Fitting a minibinder to a Chryseobacterium peptidase domain

How can a helical binder cover the greasy side chains on exposed strands while satisfying the backbone groups and charges around them? A polar group that gives up water needs a new partner, so shape and chemistry must be solved together. The target here is a peptidase S24/S26A/S26B/S26C domain-containing protein from the Chryseobacterium group.

Target sequence: MEKIKEPLANMQMLPLLSDGRRFYVQLHDSIANGFPSPADDFEGRKISLDERYLAKPESTFVGRASGMSNAPYILPGDFLIIRTDLQPGPNELAVFYVPGDGFTAKIFDAEFKCLRPLNPSFPVLPLADFDYTETRGVIRAIFREIDNLLTMDYAELMTDRK

Starting binder, 69 residues: MDIMGIFKLAQTDPEKAKQELEELEREGLLSPEMVKKAVDMIFKTPDAEAQAPIMEEAIDEVHRRRRER

Backbone model:
Amino acid sequence: MEKIKEPLANMQMLPLLSDGRRFYVQLHDSIANGFPSPADDFEGRKISLDERYLAKPESTFVGRASGMSNAPYILPGDFLIIRTDLQPGPNELAVFYVPGDGFTAKIFDAEFKCLRPLNPSFPVLPLADFDYTETRGVIRAIFREIDNLLTMDYAELMTDRK
Amino acid sequence: MDIMGIFKLAQTDPEKAKQELEELEREGLLSPEMVKKAVDMIFKTPDAEAQAPIMEEAIDEVHRRRRER
């Protein structure tokens, strides 16, 4: 089966804004295993997705995924949390800018100097084929709405395409 | 300031983002046409998805012009 072709660009980069509001879950752990300190336990037991994933808003963009080159790990409509202040290590998933094409999420294969899609039905892209590429951040998290998942034919996404 | 930073700034301070784009024009890194297109979009809508294609065009032009000069 020949490799699927689609535009190399497979995401948009959207700036993160903050209005100062925070949302959190207060954990009220069992005290069976210790003596609680209300001040320490109370403050150290909060979960805020904003603090976990958006702690550096000046260095964070939200990616809006498109295309199928990273299916099924990244699907069209997914939101990606991207840290633009980080550089990917070898074989890590990152965002690259390719002039004339746009932003693409790919694995950087440092040994073979190429960009690799997570979906093997799509071509591996030798860096020598491009005049210029630039790493534009590291993908830290994928956020997918359940409605997006429920409207997809997931069996079709996971099977061979003919 | 790079193009991605400018478009991020535009979400909270579009007038300052305009100034940054005009500085890139003065440096020869953006054409007057590209600056006008970007400024018009920034002031037309705060919608980051609507602005994204224009941001990518500006990124392309800055890289192209750096290679030419």
């Amino acid at each position: 089966m020949e490799k699927i072709k689609e535009p190399l660009a497979n995401m948009q980069m959207l700036p993160l804004l903050s209005d100062g509001r925070r949302f959190y879950v207060q954990l009220h752990d069992s005290i069976a295993n210790g003596f609680p300190s209300p001040a320490d336990d109370f403050e150290g037991r909060k979960i805020s997705l904003d603090e976990r994933y958006l702690a550096k808003p000046e260095s964070t963009f939200v990616g809006r995924a498109s295309g199928m080159s990273n299916a099924p790990y990244i699907l069209p409509g997914d939101f990606l949390i991207i840290r633009t202040d980080l550089q990917p290590g070898p074989n890590e998933l990152a965002v690259f800018y390719v002039p004339g094409d746009g932003f693409t999420a790919k694995i950087f294969d440092a040994e073979f100097k190429c960009l690799r899609p997570l979906n093997p039905s799509f071509p591996v892209l030798p860096l020598a084929d491009f005049d210029y590429t630039e790493t534009r951040g590291v993908i830290r998290a994928i956020f997918r709405e359940i409605d997006n998942l429920l409207t997809m034919d997931y069996a079709e996404l996971m099977t061979d395409r003919k | 300031m790079d193009i991605m930073g400018i478009f991020k700034l535009a979400q909270t301070d579009p007038e300052k983002a305009k100034q940054e784009l005009e500085e890139l024009e003065r440096e020869g890194l953006l054409s007057p046409e590209m600056v006008k297109k970007a400024v018009d979009m920034i002031f037309k809508t705060p919608d980051a998805e609507a602005q994204a294609p224009i941001m990518e065009e500006a990124i392309d032009e800055v890289h192209r012009r750096r290679r030419e000069r």

Every structure and binding outcome below comes from prediction, and nothing has been measured. The binder meets the target through helices 1 and 4. Each candidate mutates the parent sequence, meaning the best design so far. Residues belong to the binder unless marked as the target's.

Problem: Q11, in helix 1, rests against target P15 and L17. If Q11M is made, does binding suffer?

Solution: Yes, predicted binding suffers greatly. No reliable pose emerges, so contacts cannot explain why.

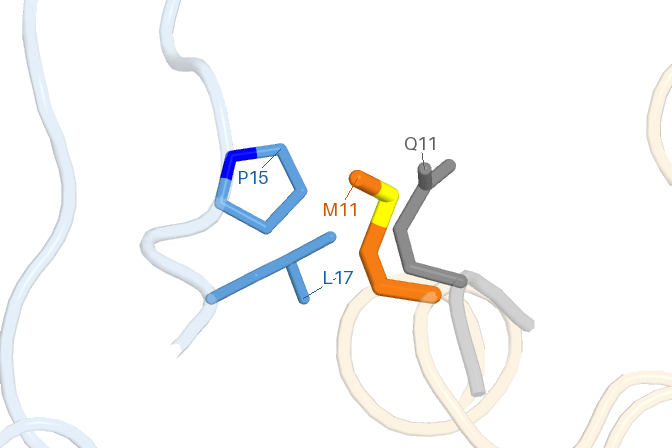
Q11M laid onto the parent's pose near target P15 and L17, with the old side chain gray, the new orange and target residues blue. These views use one predicted model apiece and draw its polar contacts as dashes; some don't hold up in repeat predictions, and the text doesn't count them.

Problem: G5 in helix 1 has no steady partner. In helix 4, A52 touches target Q12, while H63 touches target Y132 and hydrogen-bonds to target R136. Does G5F/A52Q/H63Y weaken or strengthen the grip?

Solution: It greatly strengthens the predicted grip and becomes the parent sequence. F5 meets target F61, Q52 lies along target Q12, M13 and L14 with a hydrogen bond to that strand's backbone, and Y63 contacts target P99 and Y132. Fuller packing probably helps, though this candidate cannot apportion the credit.

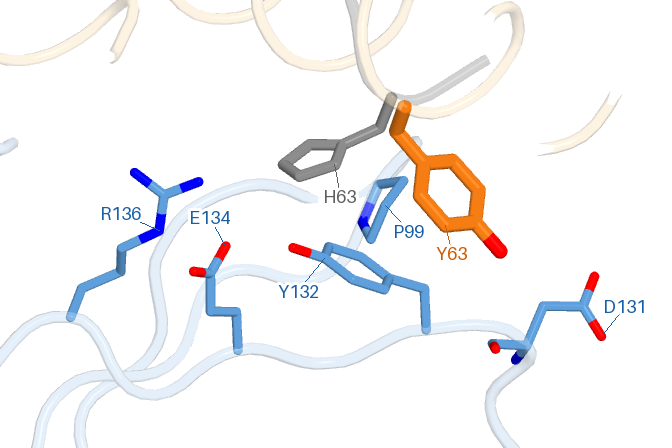
H63Y near target P99, Y132 and R136.

Problem: Y63 sits against target P99 and Y132. True or false: the reversal Y63H changes binding very little.

Solution: False; modelled binding deteriorates. H63 keeps only target Y132, suggesting that the larger tyrosine ring helps by spanning both loops.

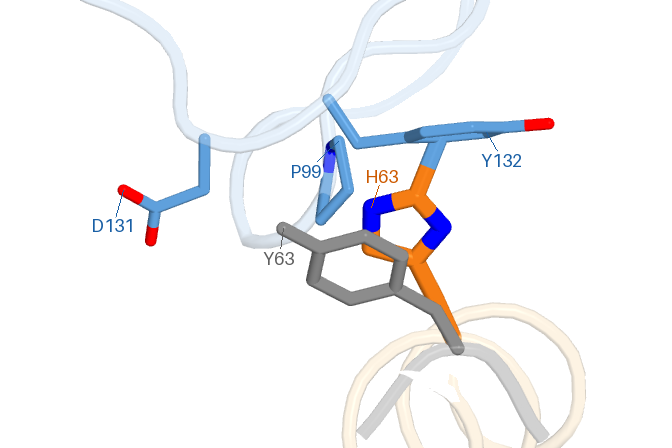
Y63H near target P99, D131 and Y132.

Problem: K8, in helix 1, lies against target P15, E58 and F61 and hydrogen-bonds to the backbone of target L16 and P57. With K8L, would the binder hold more firmly?

Solution: No, it is predicted to hold far less firmly, with no dependable pose. A likely cause is that leucine's side chain cannot donate hydrogen bonds.

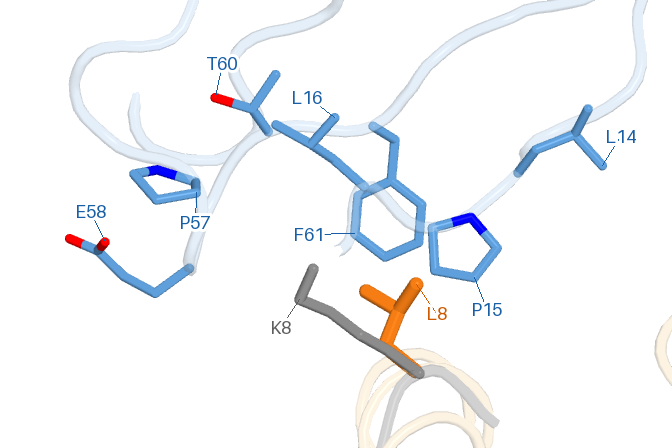
K8L laid onto the parent's pose near target L16, P57 and F61.

Problem: I59, in helix 4, touches target Y97. What is the expected affinity change for I59M?

Solution: An increase is expected, and the mutation is kept. M59 reaches target F103 as well as Y97, perhaps because its unbranched chain adapts to both rings.

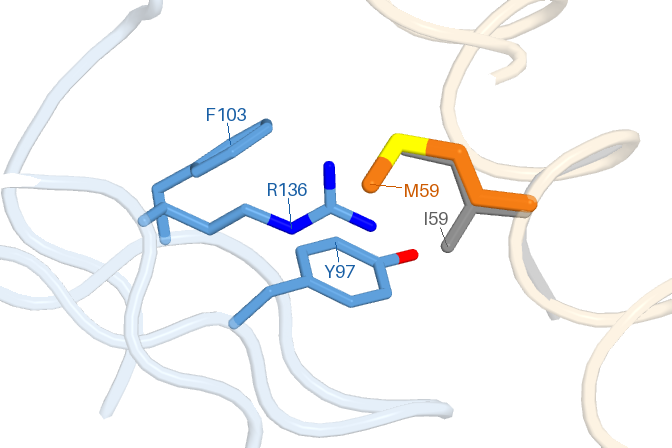
I59M near target Y97 and F103.

Problem: In helix 4, E56 contacts target Y97 and F103, and R67 pairs with target D131. Terminal R69 has no steady partner. Does E56L/R67K/R69Q raise, lower or preserve binding?

Solution: It raises predicted binding, and all three mutations carry forward. L56 covers target Y97, G102 and F103, K67 retains the salt bridge, and Q69 stays free. Leucine plausibly suits the aromatic patch better than a carboxylate, but is not tested alone.

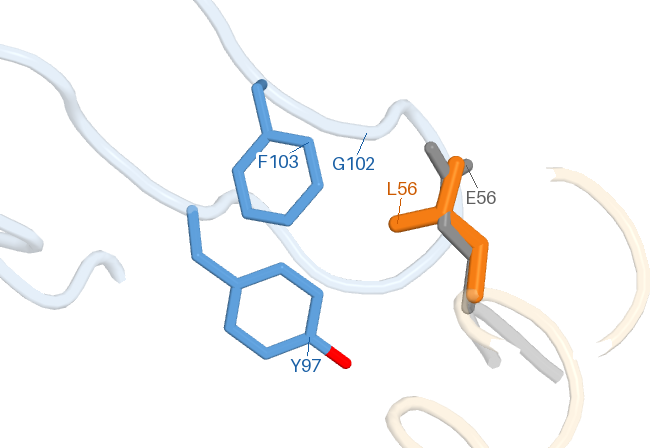
E56L near target Y97, G102 and F103.

Problem: K8 bonds to the backbone of target L16 and P57. If K8R is made, does binding suffer?

Solution: No, computed binding holds steady, and the parent sequence keeps lysine. R8 bonds to the backbone of target P57 and E58. Taken with K8L, this suggests a need for a long, positive hydrogen-bond donor.

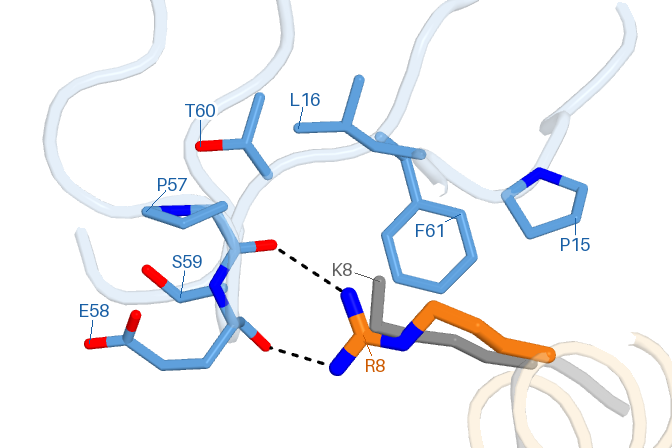
K8R near target L16, P57 and E58.

Problem: Y63 touches target P99 and Y132 and now also hydrogen-bonds to target D131. Does Y63E weaken or strengthen the grip?

Solution: It weakens the modelled grip. E63 keeps both packing partners but loses the bond to target D131, which may repel another carboxylate.

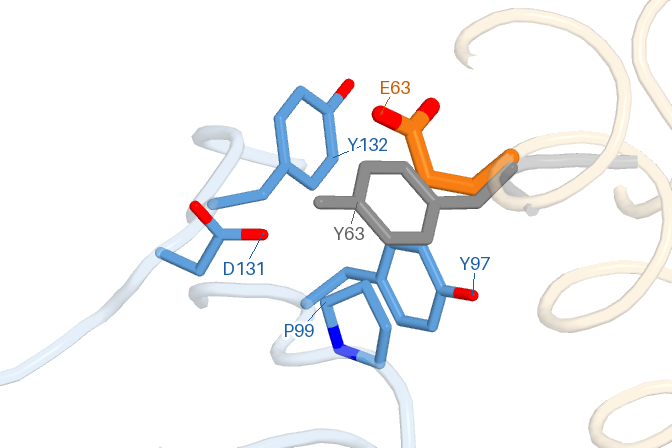
Y63E near target P99, D131 and Y132.

Problem: M4, in helix 1, nestles among target M13, F61, F103 and R136. In helix 4, A48 touches target P15, while D60 touches target P99 and hydrogen-bonds to target Y97 and G100. True or false: M4F/A48P/D60E changes binding very little.

Solution: False; predicted binding deteriorates sharply. F4 loses target R136 and E60 keeps only its backbone bond to target Y97, although P48 adds target L14. Glutamate may be too long for aspartate's bonds, but any of the three could be responsible.

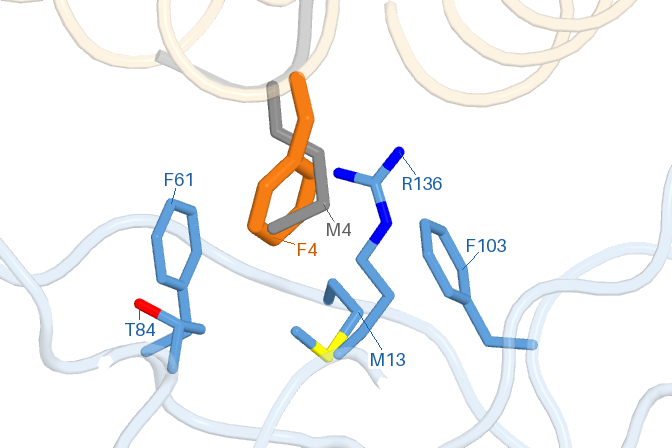
M4F near target M13, F61, F103 and R136.

Problem: A48 touches target P15, neighboring E49 forms a salt bridge with target R64, and L56 covers target Y97, G102 and F103. Would A48M/E49Q/L56Q hold on more firmly?

Solution: No, far less firmly, by prediction. M48 keeps its contact, Q49 trades the salt bridge for a hydrogen bond to target Q12, and Q56 loses target G102. Lost charge pairing and poorer nonpolar cover may both count.

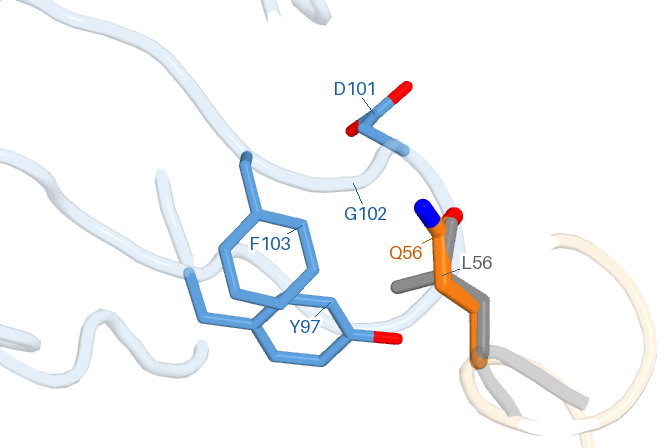
L56Q near target Y97, G102 and F103.

Problem: F5 meets target F61, M59 spans target Y97 and F103, and K67 pairs with target D131. What affinity change is expected for F5L/M59F/K67T?

Solution: A large decrease is expected. L5 only grazes target E58, and T67 has no lasting partner. F59 adds target R136 while M4 loses it and L56 loses target Y97, so the new ring may crowd its neighbors.

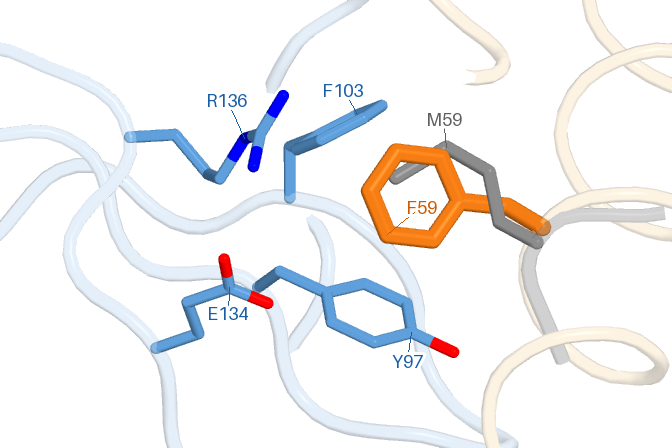
M59F near target Y97, F103 and R136.

Problem: F5 meets target F61, K8 bonds to the target backbone, and Y63 bonds to target D131. Consider F5G/K8F/Y63I. Does it raise, lower or preserve binding?

Solution: It lowers computed binding greatly. G5 loses contact, while F8 lies on target M13, L14, P15 and F61, and I63 on target Y97, P99 and Y132. This packing apparently cannot replace the missing hydrogen bonds and the ring at position 5.

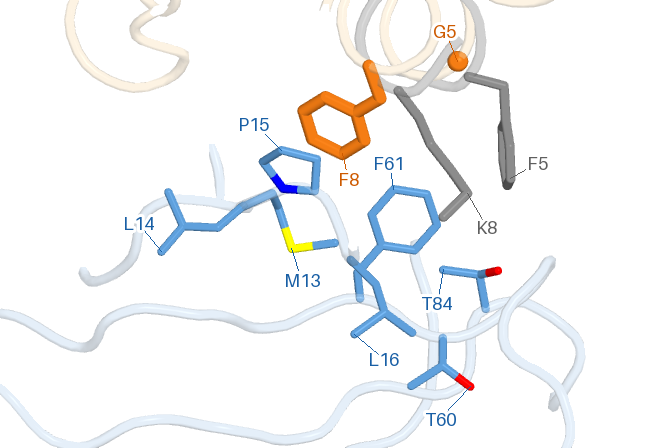
K8F and F5G near target M13, P15 and F61.

Problem: F5 touches target F61, L56 covers target Y97, G102 and F103, and K67 pairs with target D131. If F5H/L56K/K67H is made, does binding suffer?

Solution: Yes, modelled binding suffers heavily. H5 adds a hydrogen bond to target T84, but K56 retains only target Y97 and H67 disengages. A charge on the aromatic patch is one plausible cost.

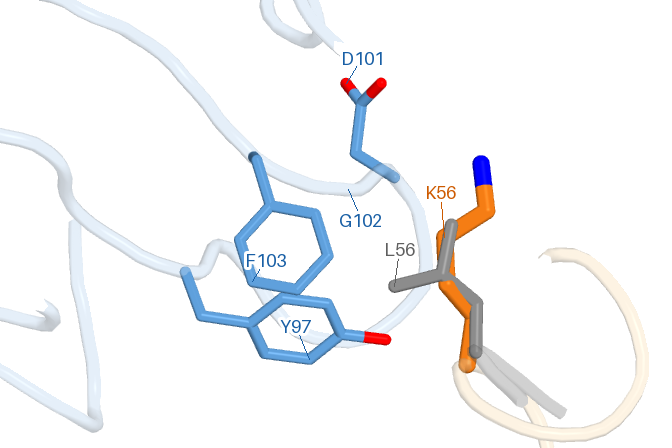
L56K near target Y97, G102 and F103.

Problem: F5 meets target F61, E49 pairs with target R64, and Y63 contacts target P99, D131 and Y132. Does F5E/E49P/Y63R weaken or strengthen the grip?

Solution: It greatly weakens the predicted grip. E5 finds no steady partner, P49 touches only target L14, and R63 only target Y132. K8 also loses its bond to target L16. These losses probably add up.

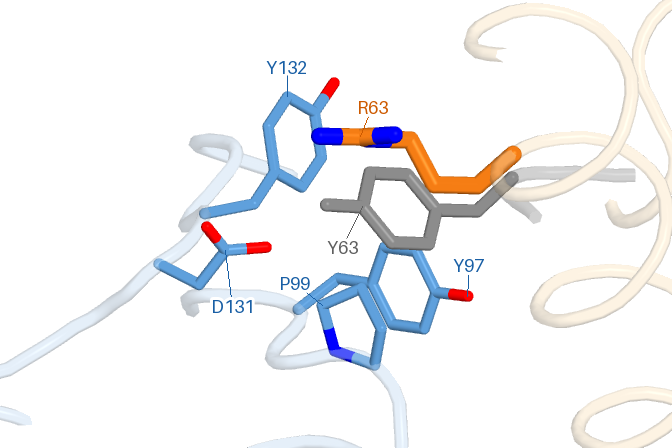
Y63R near target P99, D131 and Y132.

Problem: M4 and L56 both touch target F103, and D60 bonds to target Y97 and G100. True or false: M4W/L56N/D60T changes binding very little.

Solution: False; computed binding deteriorates severely. Without a trustworthy pose, excess bulk, added polarity and broken hydrogen bonds remain guesses at the cause.

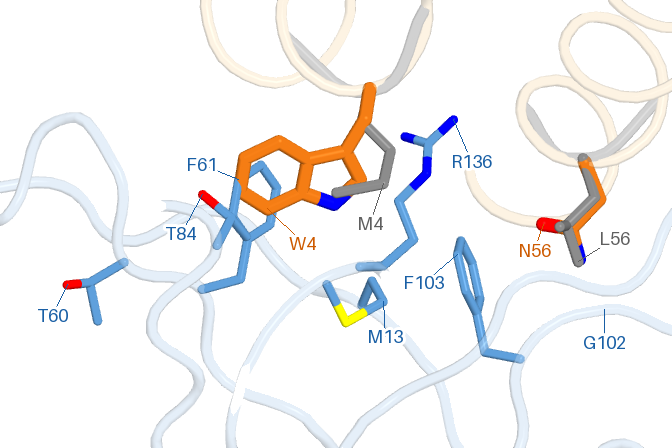
M4W and L56N laid onto the parent's pose near target M13, F61 and F103.

Problem: Y63 spans target P99 and Y132 and bonds to target D131. Would Y63K make the binder hold more firmly?

Solution: No, the predicted hold is far weaker. K63 keeps target Y132 and gains a salt bridge to target E134, but loses the other two partners. An ion pair seems a poor substitute for tyrosine's ring and hydroxyl.

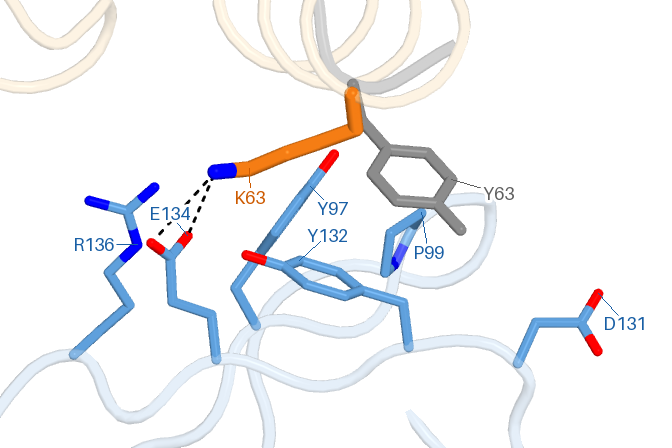
Y63K near target P99, Y132 and E134.

Problem: D2, in a loop, pairs with target R136, D60 bonds to target Y97 and G100, and K67 pairs with target D131. What is the expected affinity change for D2W/D60G/K67R?

Solution: A large predicted decrease, with no reliable pose to inspect. Removing both aspartates may cost their polar bonds, and glycine may loosen helix 4.

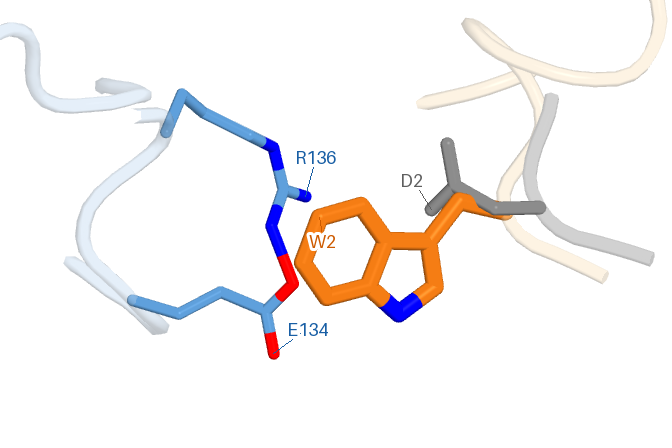
D2W near target E134 and R136.

Problem: K67 forms a salt bridge with target D131. Consider K67R alone. Does it raise, lower or preserve binding?

Solution: It preserves predicted binding, and the parent sequence stays. R67 makes no steady contact, so this bridge appears dispensable. The previous candidate's loss therefore probably comes from D2W, D60G or both.

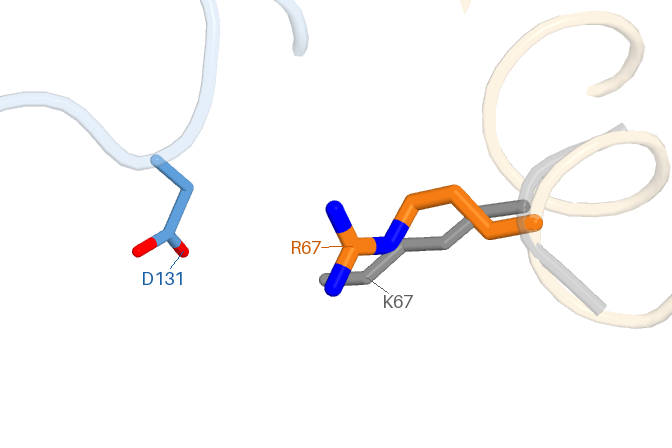
K67R near target D131.

The best design carries G5F/A52Q/E56L/I59M/H63Y/R67K/R69Q. It is predicted to bind far better than the start, with a confidently modelled interface.

Final sequence: MDIMFIFKLAQTDPEKAKQELEELEREGLLSPEMVKKAVDMIFKTPDAEAQQPIMLEAMDEVYRRRKEQ

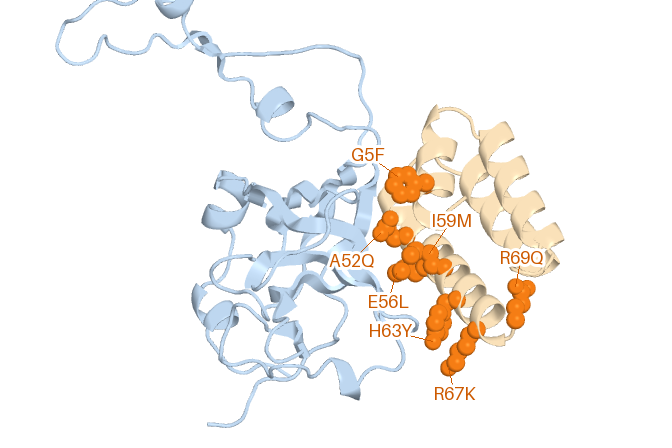
The final complex, with the target pale blue, the binder pale orange and side chains that differ from the start as orange spheres.

The predictions favor a nonpolar center, with M4, F5, M55, L56 and M59 covering target M13, F61, Y97 and F103. Single mutations give the clearest guidance: lysine or arginine at position 8 to bond with the target backbone, glutamine over methionine at 11, flexible methionine over isoleucine at 59, and tyrosine at 63 to span target P99 and Y132.

The favored design also pairs D2 with target R136 and E49 with target R64, and hydrogen-bonds Q52 to target M13 and D60 to target Y97 and G100. These choices, like those at 4, 5 and 56, are tested only in combination. Position 67 accepts lysine or arginine. The predictions argue against greasy residues at 8, histidine or charged residues at 63 and, less certainly, polar residues at 5 or 56 and replacement of the aspartate at 60.